# Mutations at the interface between a nanobody and a biotin attachment protein

The starting design is a 120-residue nanobody (VHH) modelled against a biotin attachment protein from Alphaproteobacteria, or possibly one domain of it.

Target sequence: MADSVPLVVPDGLWEEDDAEAVVSAWLYEEGDCVTEGRVICELMVEKVSFDIEAPASGILKIVAKKEVSVSRGDLLAQIEA

Starting nanobody: QVQLQESGGGLVQAGGSLRLSCAASGSLSSNGLMGWYRQAPGKQRELVAAISAREKVFYANSVKGRFTISRDNAANTVYLQMNSLKPEDTAVYYCNVFLGGGGGGFDQYWGQGTQVTVSS

Predicted starting complex, target first:
């Protein structure tokens, strides 16, 4: 079980605690192999775009699909090594 | 350090219900993501449900409408209410806590698992 790493919306990207982001893009598809540190997802908050990097290398399992609203700490994806 | 202990698994007839609990010992930040995974024989491990510190929930499509995740932050405990159980829900269920993220590091904790068996 230790080979699954969730990707969550990071703290500190925007000032408003209760503001929501929208998943504006996934740069990889479900089942793709991703590399730690590469940008794999983009979030949009009030016209500002934020790049989200893979937290580990492995197989991408998308949880929050494009155009879904998310808040800080919410699950975006799983990375399965 | 955090230790996770699952309870509530067992054998149940199809259509029945079980409630899983997972108590965390140790210090958890209020921002931890808590969840349940399962692995059936011969299948890949899958995320079943997750709940954020702000109580936003995710469910796998196979369990939506039947399972409910909840958490008690004061007790550092996450629950999974499993209703209308089917034989395909048979698996070992694992509790998970994820702390951190955001590029510097993270801590992830797993329970030892609890067996759920649903007979037809």
């Amino acid at each position: 079980m230790a080979d699954s790493v969730p990707l969550v919306v990071p703290d500190g990207l925007w000032e408003e605690d209760d503001a929501e982001a929208v998943v504006s893009a996934w740069l990889y598809e479900e089942g793709d192999c991703v590399t730690e540190g590469r940008v794999i997802c983009e979030l949009m908050v009030e016209k500002v775009s934020f790049d989200i990097e893979a937290p580990a290398s492995g197989i991408l399992k998308i949880v929050a699909k494009k155009e879904v609203s998310v808040s800080r700490g919410d699950l975006l994806a799983q990375i399965e090594a | 350090q955090v230790q996770l202990q699952e309870s509530g698994g067992g054998l149940v007839q199809a259509g029945g219900s079980l409630r899983l609990s997972c108590a965390a010992s140790g210090s958890l930040s209020s921002n931890g993501l808590m969840g349940w995974y399962r692995q059936a024989p011969g299948k890949q491990r899958e995320l079943v449900a997750a709940i954020s510190a702000r109580e936003k929930v995710f469910y796998a499509n196979s369990v939506k409408g039947r399972f409910t995740i909840s958490r008690d932050n004061a007790a550092n405990t996450v629950y999974l209410q499993m209703n209308s159980l089917k034989p395909e829900d048979t698996a070992v269920y694992y509790c998970n806590v994820f702390l951190g993220g955001g590029g510097g590091g993270f801590d992830q904790y797993w329970g030892q698992g609890t067996q759920v068996t649903v007979s037809s």

Numbering is sequential along each chain rather than following an antibody scheme. All structures and binding effects described here are computed, not measured.

The nanobody's CDR3 lies along the target's N-terminal strand, with Phe98 and Phe106 covering target Val5, Pro6 and Val8. Leu33 of CDR1 sits against target Pro6 and Leu75. CDR2 contributes polar contacts through Arg54 and Lys56 and a nonpolar one through Phe58. In the framework, Tyr37 and Leu47 meet target Gln78, and Arg45 forms a salt bridge with target Asp3.

Each candidate is compared with the parent sequence, meaning the best design at that point. Mutations are always in the nanobody.

## The N-terminal strand and the surface around target Asp74

The first candidate is S52G+F98Y+G100T. Phe98 rests on target Pro6 and Val8, while Ser52 grazes target Gly73 and Asp74, and Gly100 grazes target Val8. The combination is computed to be unfavorable and yields no reliable pose. A tyrosine hydroxyl may suit this nonpolar patch poorly, although either other mutation could be responsible.

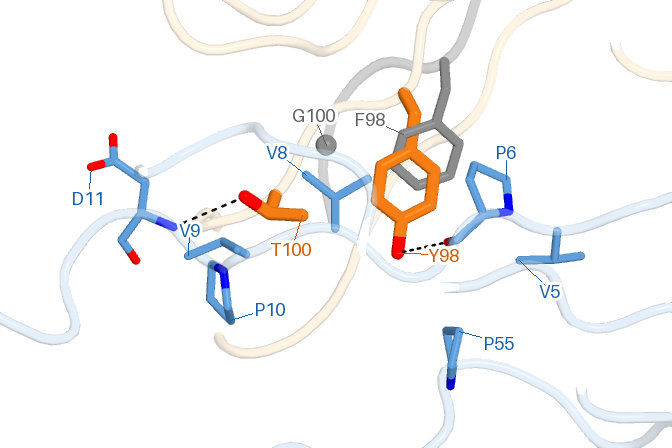
F98Y and G100T near target Val5, Pro6, Val8 and Asp11, with old side chains in gray, new ones in orange and target residues in blue. Each close-up shows one of several predicted models, with close polar atoms joined by dashes; the text goes by what most predictions agree on, which may be fewer bonds.

K56R+G100P alters the same glycine along with Lys56, which forms a salt bridge with target Asp74 and a hydrogen bond to the target's Ser69 backbone. This pair is computed to be unfavorable, and the nanobody cannot be placed with confidence. Arginine preserves the charge, so its bulkier tip or the proline's backbone restriction is a more likely cause.

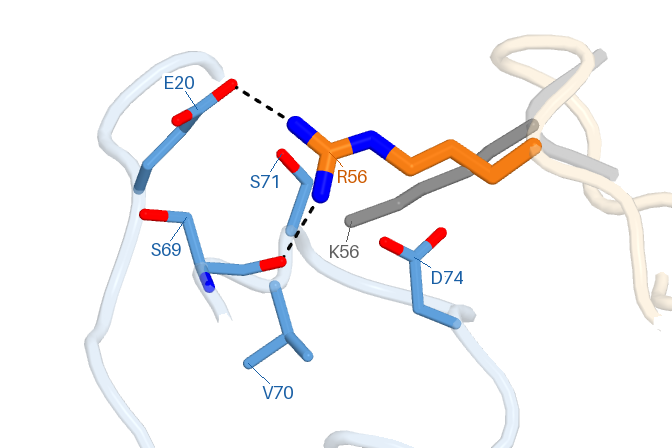
K56R beside target Ser69, Ser71 and Asp74.

In N31F+L33F+F106V, Asn31 starts at the edge of target Asp11, Leu33 against target Pro6 and Leu75, and Phe106 against target Val5. The effect is computed to be unfavorable, with no dependable binding mode. Added rings may crowd CDR1, while valine could leave target Val5 less covered.

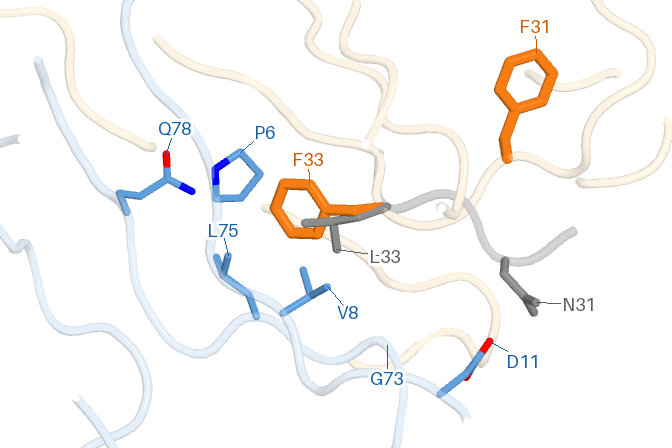
L33F and N31F overlaid on the parent pose, near target Pro6, Val8, Asp11 and Leu75.

L33V+F58G shrinks two nonpolar residues: Leu33, on target Pro6 and Leu75, and Phe58, on target Val63. It is computed to be unfavorable, leaving the pose uncertain. Loss of buried hydrophobic surface is a plausible explanation, since valine has less reach and glycine has no side chain.

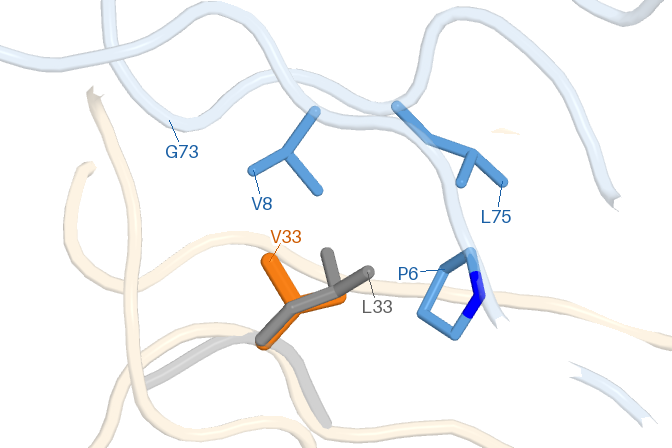
L33V overlaid on the parent pose, near target Pro6, Val8 and Leu75.

F98L+F106L+Q108V replaces both rings on the target's Val5–Val8 stretch, plus the glutamine that hydrogen-bonds to the target's Ser4 backbone. The three together are computed to be unfavorable, and no convincing complex emerges. Leucine may cover the strand less well than a flat ring, and a valine side chain cannot hydrogen-bond.

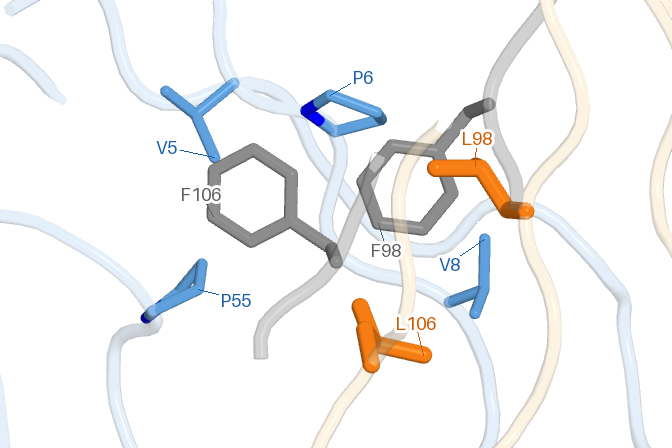
F98L and F106L beside target Val5, Pro6, Val8 and Pro55.

## CDR2 and its neighbors

N31Y+S52N+R54Q changes Arg54, which hydrogen-bonds to the backbone of target Asp17 and Arg72. Asn31 and Ser52 only brush target Asp11 and Gly73/Asp74, respectively. This candidate is computed to be unfavorable and has no well-defined pose. Glutamine might fall short of arginine's partners, or the larger residues at 31 and 52 might not fit.

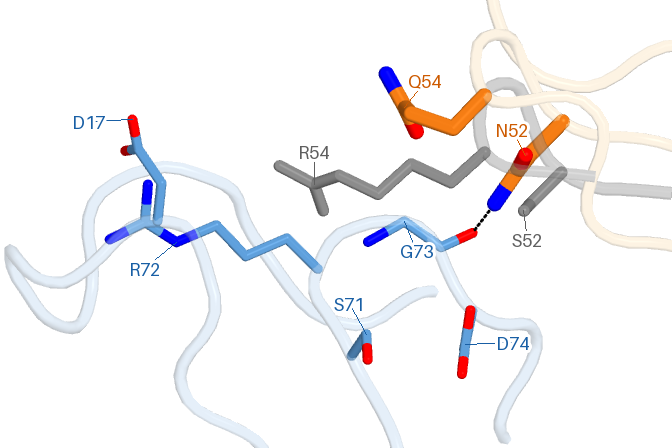
S52N and R54Q near target Asp17, Arg72, Gly73 and Asp74.

K56N+F58Y+G100P revisits the lysine paired with target Asp74, the phenylalanine on target Val63 and the glycine near target Val8. It is computed to be about neutral, so the parent sequence stays. Asn56 hydrogen-bonds to target Asp74, Tyr58 covers target Val63 and Leu75, and Pro100 makes no lasting contact. These interactions may offset the lost salt bridge. Tolerance of proline here also casts suspicion on the arginine in K56R+G100P, though the differing companion mutations leave this open.

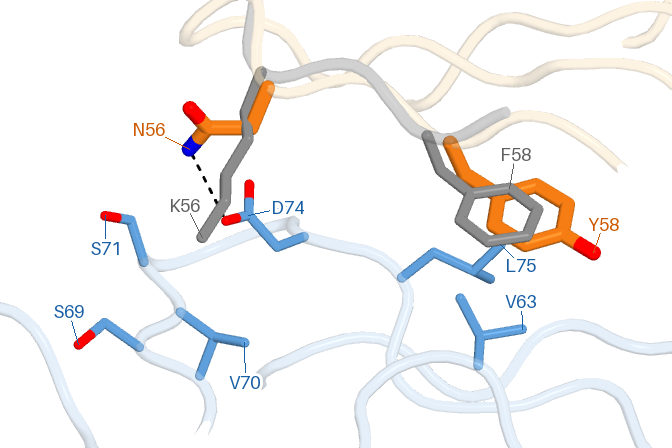
K56N and F58Y beside target Val63, Ser69, Asp74 and Leu75.

L33V+A50S+R54K involves Leu33 on target Pro6 and Leu75, Ala50 at the margin of the same leucine, and Arg54 with its bonds to the target backbone. The set is computed to be unfavorable, without a trustworthy pose. A shorter residue at 33 and a hydroxyl at 50 could both weaken nonpolar packing around target Leu75, and a contribution from Lys54 cannot be excluded.

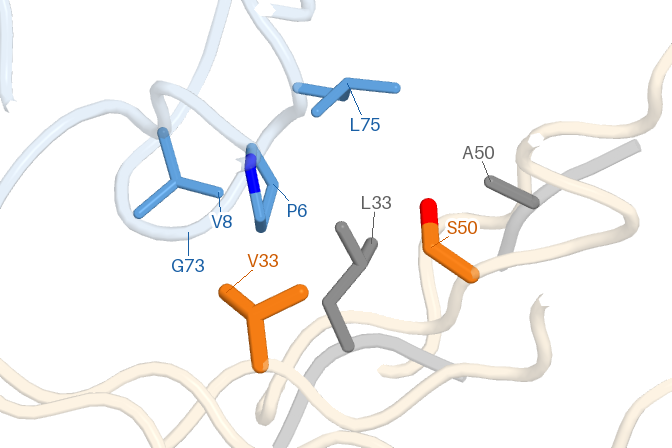
L33V and A50S near target Pro6, Val8 and Leu75.

F58R+G100L+F106M removes the rings on target Val63 and Val5 and enlarges the glycine beside target Val8. The result is computed to be unfavorable, and the placement is again unresolved. A charged group may be poorly accommodated on target Val63, but the CDR3 mutations confound that reading.

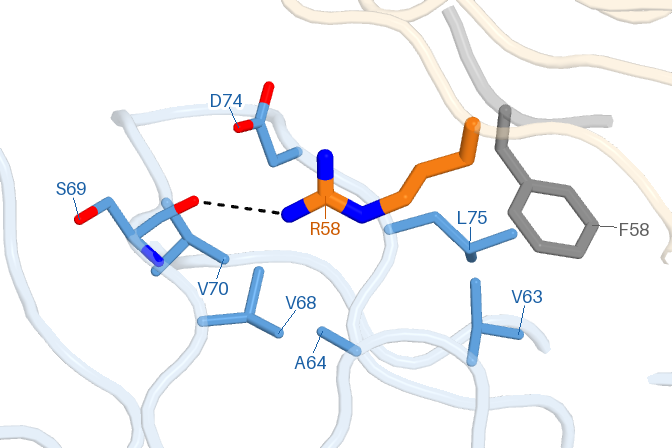
F58R near target Val63, Val68, Asp74 and Leu75.

## The loop around target Asp11 and the flanking contacts

G101L+G102R adds side chains at two CDR3 positions that have no stable contact with the target. It is computed to be strongly favorable and becomes the parent sequence. Arg102 lies against target Gly12 and Leu13, while Leu101 skims target Pro10 and Asp11. Elsewhere, Asn31 gains contact with target Arg72, Leu33 with target Val8 and Phe98 with target Val5, although Tyr37 loses its hydrogen bond to target Gln78. The pair probably extends the interface and may also restrain a floppy glycine run, with neither mutation's share isolated.

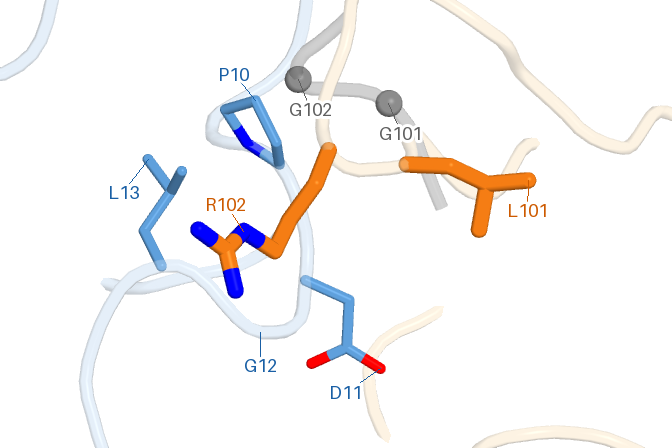
G101L and G102R beside target Pro10, Asp11, Gly12 and Leu13, with the earlier nanobody overlaid on the new pose.

In this parent, Arg54 hydrogen-bonds to the target's Asp17 backbone and rests on target Ser71, and Leu99 lies against target Asp11. R54Y+L99I is computed to be essentially neutral and is not retained. Tyr54 reproduces both arginine contacts, while Ile99 touches target Val8 and Asp11 only lightly. Position 54 therefore appears not to require a positive charge in this setting.

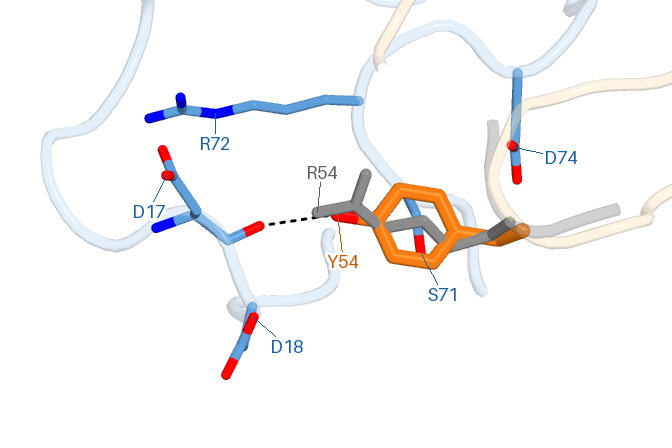
R54Y near target Asp17, Asp18, Ser71 and Arg72.

K56S+F58Y+G100R replaces the lysine that engages target Ser69 and Asp74, the phenylalanine now spanning target Val63, Leu75 and Gln78, and the glycine whose backbone now bonds to that of target Asp11. The combination is computed to be strongly unfavorable, and the pose shifts. Ser56 keeps just a hydrogen bond to target Asp74, Tyr58 retains target Val63 and Leu75, and Arg100 meets target Val8 and Pro10 without the backbone bond.

Tyr37 and Gln108 regain hydrogen bonds to target Gln78 and Ser4, but Leu33 leaves target Val8 and Leu75, and Asn31 leaves target Arg72. Because Tyr58 appeared earlier in a neutral candidate, bulk at 100 or shortening at 56 seems the likelier cause.

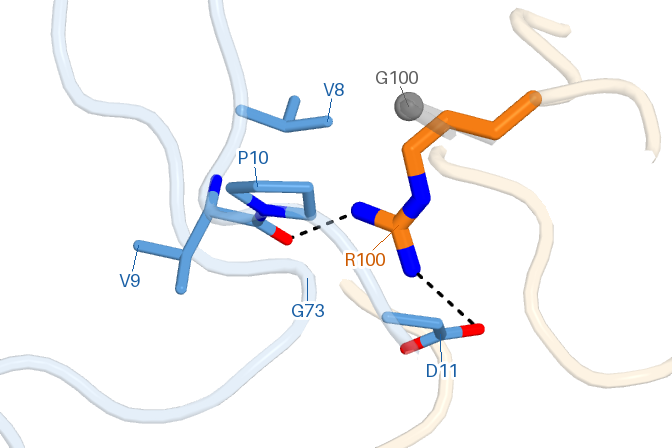
G100R beside target Val8, Pro10, Asp11 and Gly73.

F98V+R102P changes the ring covering target Val5, Pro6 and Val8 and the arginine on target Gly12 and Leu13. This pair is computed to be strongly unfavorable. Val98 no longer reaches target Val5, and Pro102 merely grazes target Asp11. Gln108 picks up target Pro6, but Asn31, Lys56 and Leu99 lose packing against target Arg72, Asp74 and Asp11, respectively. Shortening two CDR3 contacts at once probably loosens the wider interface.

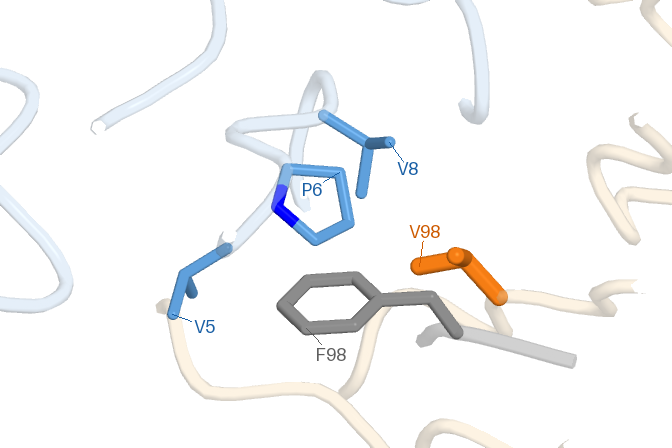
F98V beside target Val5, Pro6 and Val8.

N31S+F98V+G100P again replaces Phe98, together with Asn31, which hydrogen-bonds to target Asp11 and contacts target Arg72, and Gly100, with its backbone bond to target Asp11. It is computed to be unfavorable. Ser31 only skims target Gly73, and Val98 again misses target Val5. Pro100, which has no amide hydrogen to donate, lies against target Pro10, Asp11 and Gly73.

Leu101 and Gly103 take over backbone bonding to target Asp11, and Arg102 also contacts it. That rearrangement apparently fails to offset the smaller residue at 98 and the packing lost by Leu33 on target Val8 and by Ser52 and Lys56 on target Asp74.

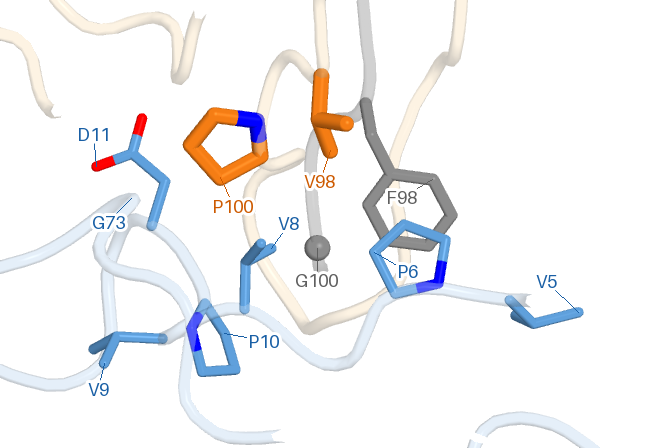
G100P and F98V near target Val5, Val8, Pro10 and Asp11.

N31S+G32A+L99H combines the same mutation of Asn31, which touches target Asp11 and Arg72, with changes to noncontacting Gly32 and to Leu99 on target Asp11. The set is computed to be favorable and is carried forward. Ser31 and His99 both hydrogen-bond to target Asp11, Ser31 keeps contact with target Arg72, and Ala32 stays off the target. Arg102 trades packing on target Gly12 for a backbone bond to target Asp11, while Arg54 leaves target Ser71.

A hydrogen-bond donor plausibly suits the carboxylate better than leucine does, although His99 is not tested alone. The two different poses of Ser31 suggest that its role depends on the surrounding residues.

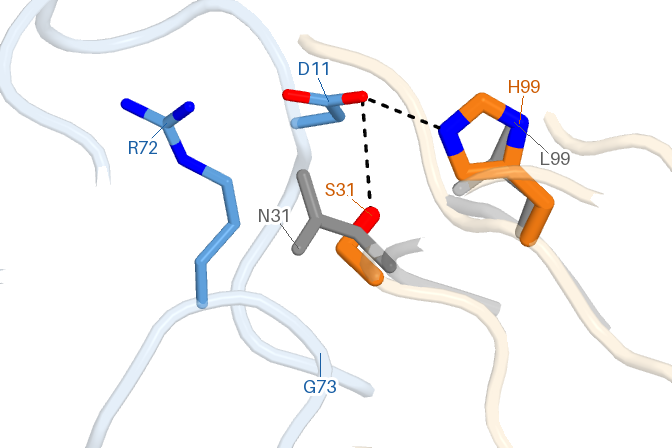
N31S and L99H beside target Asp11, Arg72 and Gly73.

## The rim near target Asp17

S30K+E55G+G105R changes three residues with no persistent target contact. It is computed to be strongly favorable and becomes the parent sequence. Lys30 just reaches target Asp17, while Gly55 and Arg105 remain out of contact. Arg102 returns to target Gly12 and gives up its backbone bond to target Asp11. These contacts do not explain so large a gain. One possibility is long-range attraction, since all three mutations make the nanobody more positive opposite an acidic target.

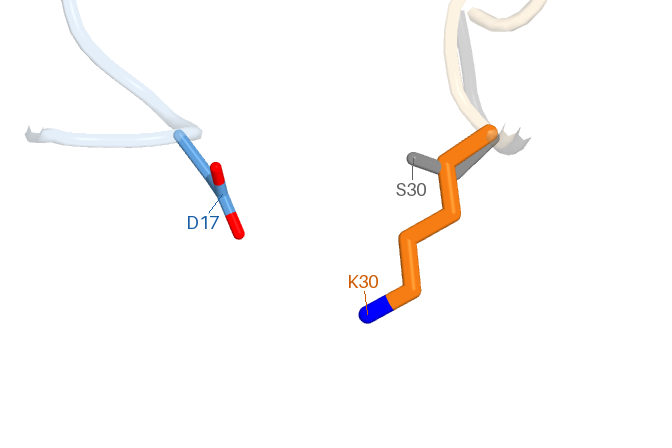
S30K near target Asp17.

R54K+H99V+F106Y alters Arg54, now on target Asp17 and Asp18, His99, bonded to target Asp11, and Phe106, on target Val5 and Pro55. The effect is computed to be about neutral, and the parent sequence is kept. Lys54 contacts target Ser71 instead, Val99 only brushes target Asp11, and Tyr106 preserves both ring contacts. A new hydrogen bond from Ser29 to target Asp11 may compensate for the histidine.

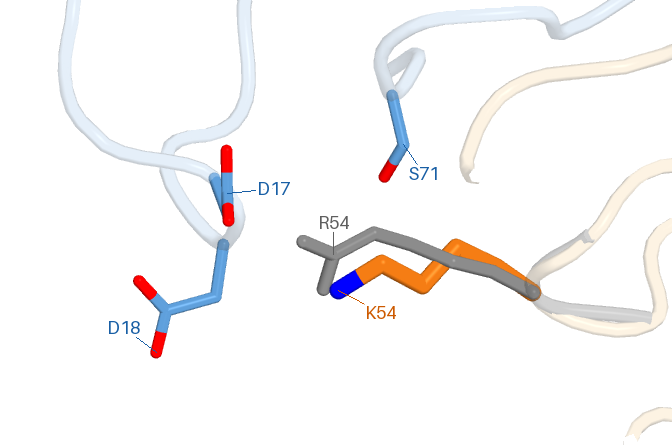
R54K near target Asp17, Asp18 and Ser71.

## What the target wants from a binder

The best design overall carries S30K+N31S+G32A+E55G+L99H+G101L+G102R+G105R. It is computed to be strongly favorable relative to the start, and its interface is predicted with confidence.

Final nanobody: QVQLQESGGGLVQAGGSLRLSCAASGSLSKSALMGWYRQAPGKQRELVAAISARGKVFYANSVKGRFTISRDNAANTVYLQMNSLKPEDTAVYYCNVFHGLRGGRFDQYWGQGTQVTVSS

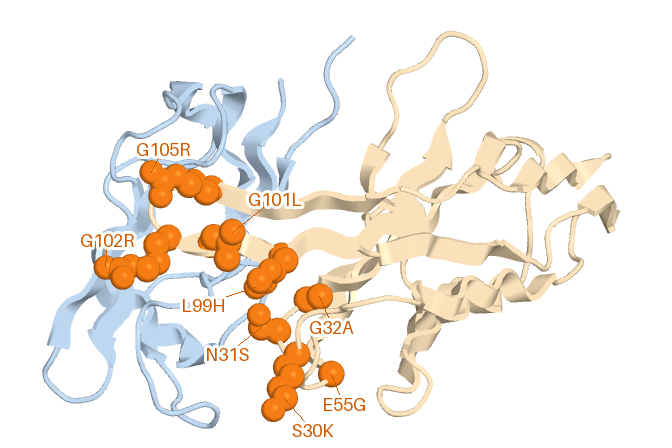
The final complex, with the target in pale blue, the nanobody in pale orange and side chains that differ from the start as orange spheres.

The predictions favor a nonpolar center: Phe98 over target Val5, Pro6 and Val8, Leu33 on target Val8 and Leu75, and aromatic rings at 58 and 106, facing target Val63/Leu75 and Val5/Pro55. Tyrosine appears tolerable at the latter two positions. Every candidate that changes Leu33 or Phe98, or removes the ring at 58 or 106, is computed to be unfavorable, though always alongside other mutations.

Around this center, they favor hydrogen-bonding partners for the target's aspartates. Ser31, His99 and the Gly100 backbone meet target Asp11, Ser52 and Lys56 meet target Asp74, and Arg45 pairs with target Asp3. Arg54 reaches target Asp17 and Asp18, but positions 54 and 99 both accept some substitution. The largest predicted gains come from extending CDR3 contact to target Gly12 and Leu13, with Arg102 accompanied by Leu101, and from mutations that add positive charge at the periphery.

The changes the predictions argue against are chiefly those that thin the hydrophobic center. More tentatively, they also disfavor large rings at 31, bulky side chains at 100 and proline in place of Arg102.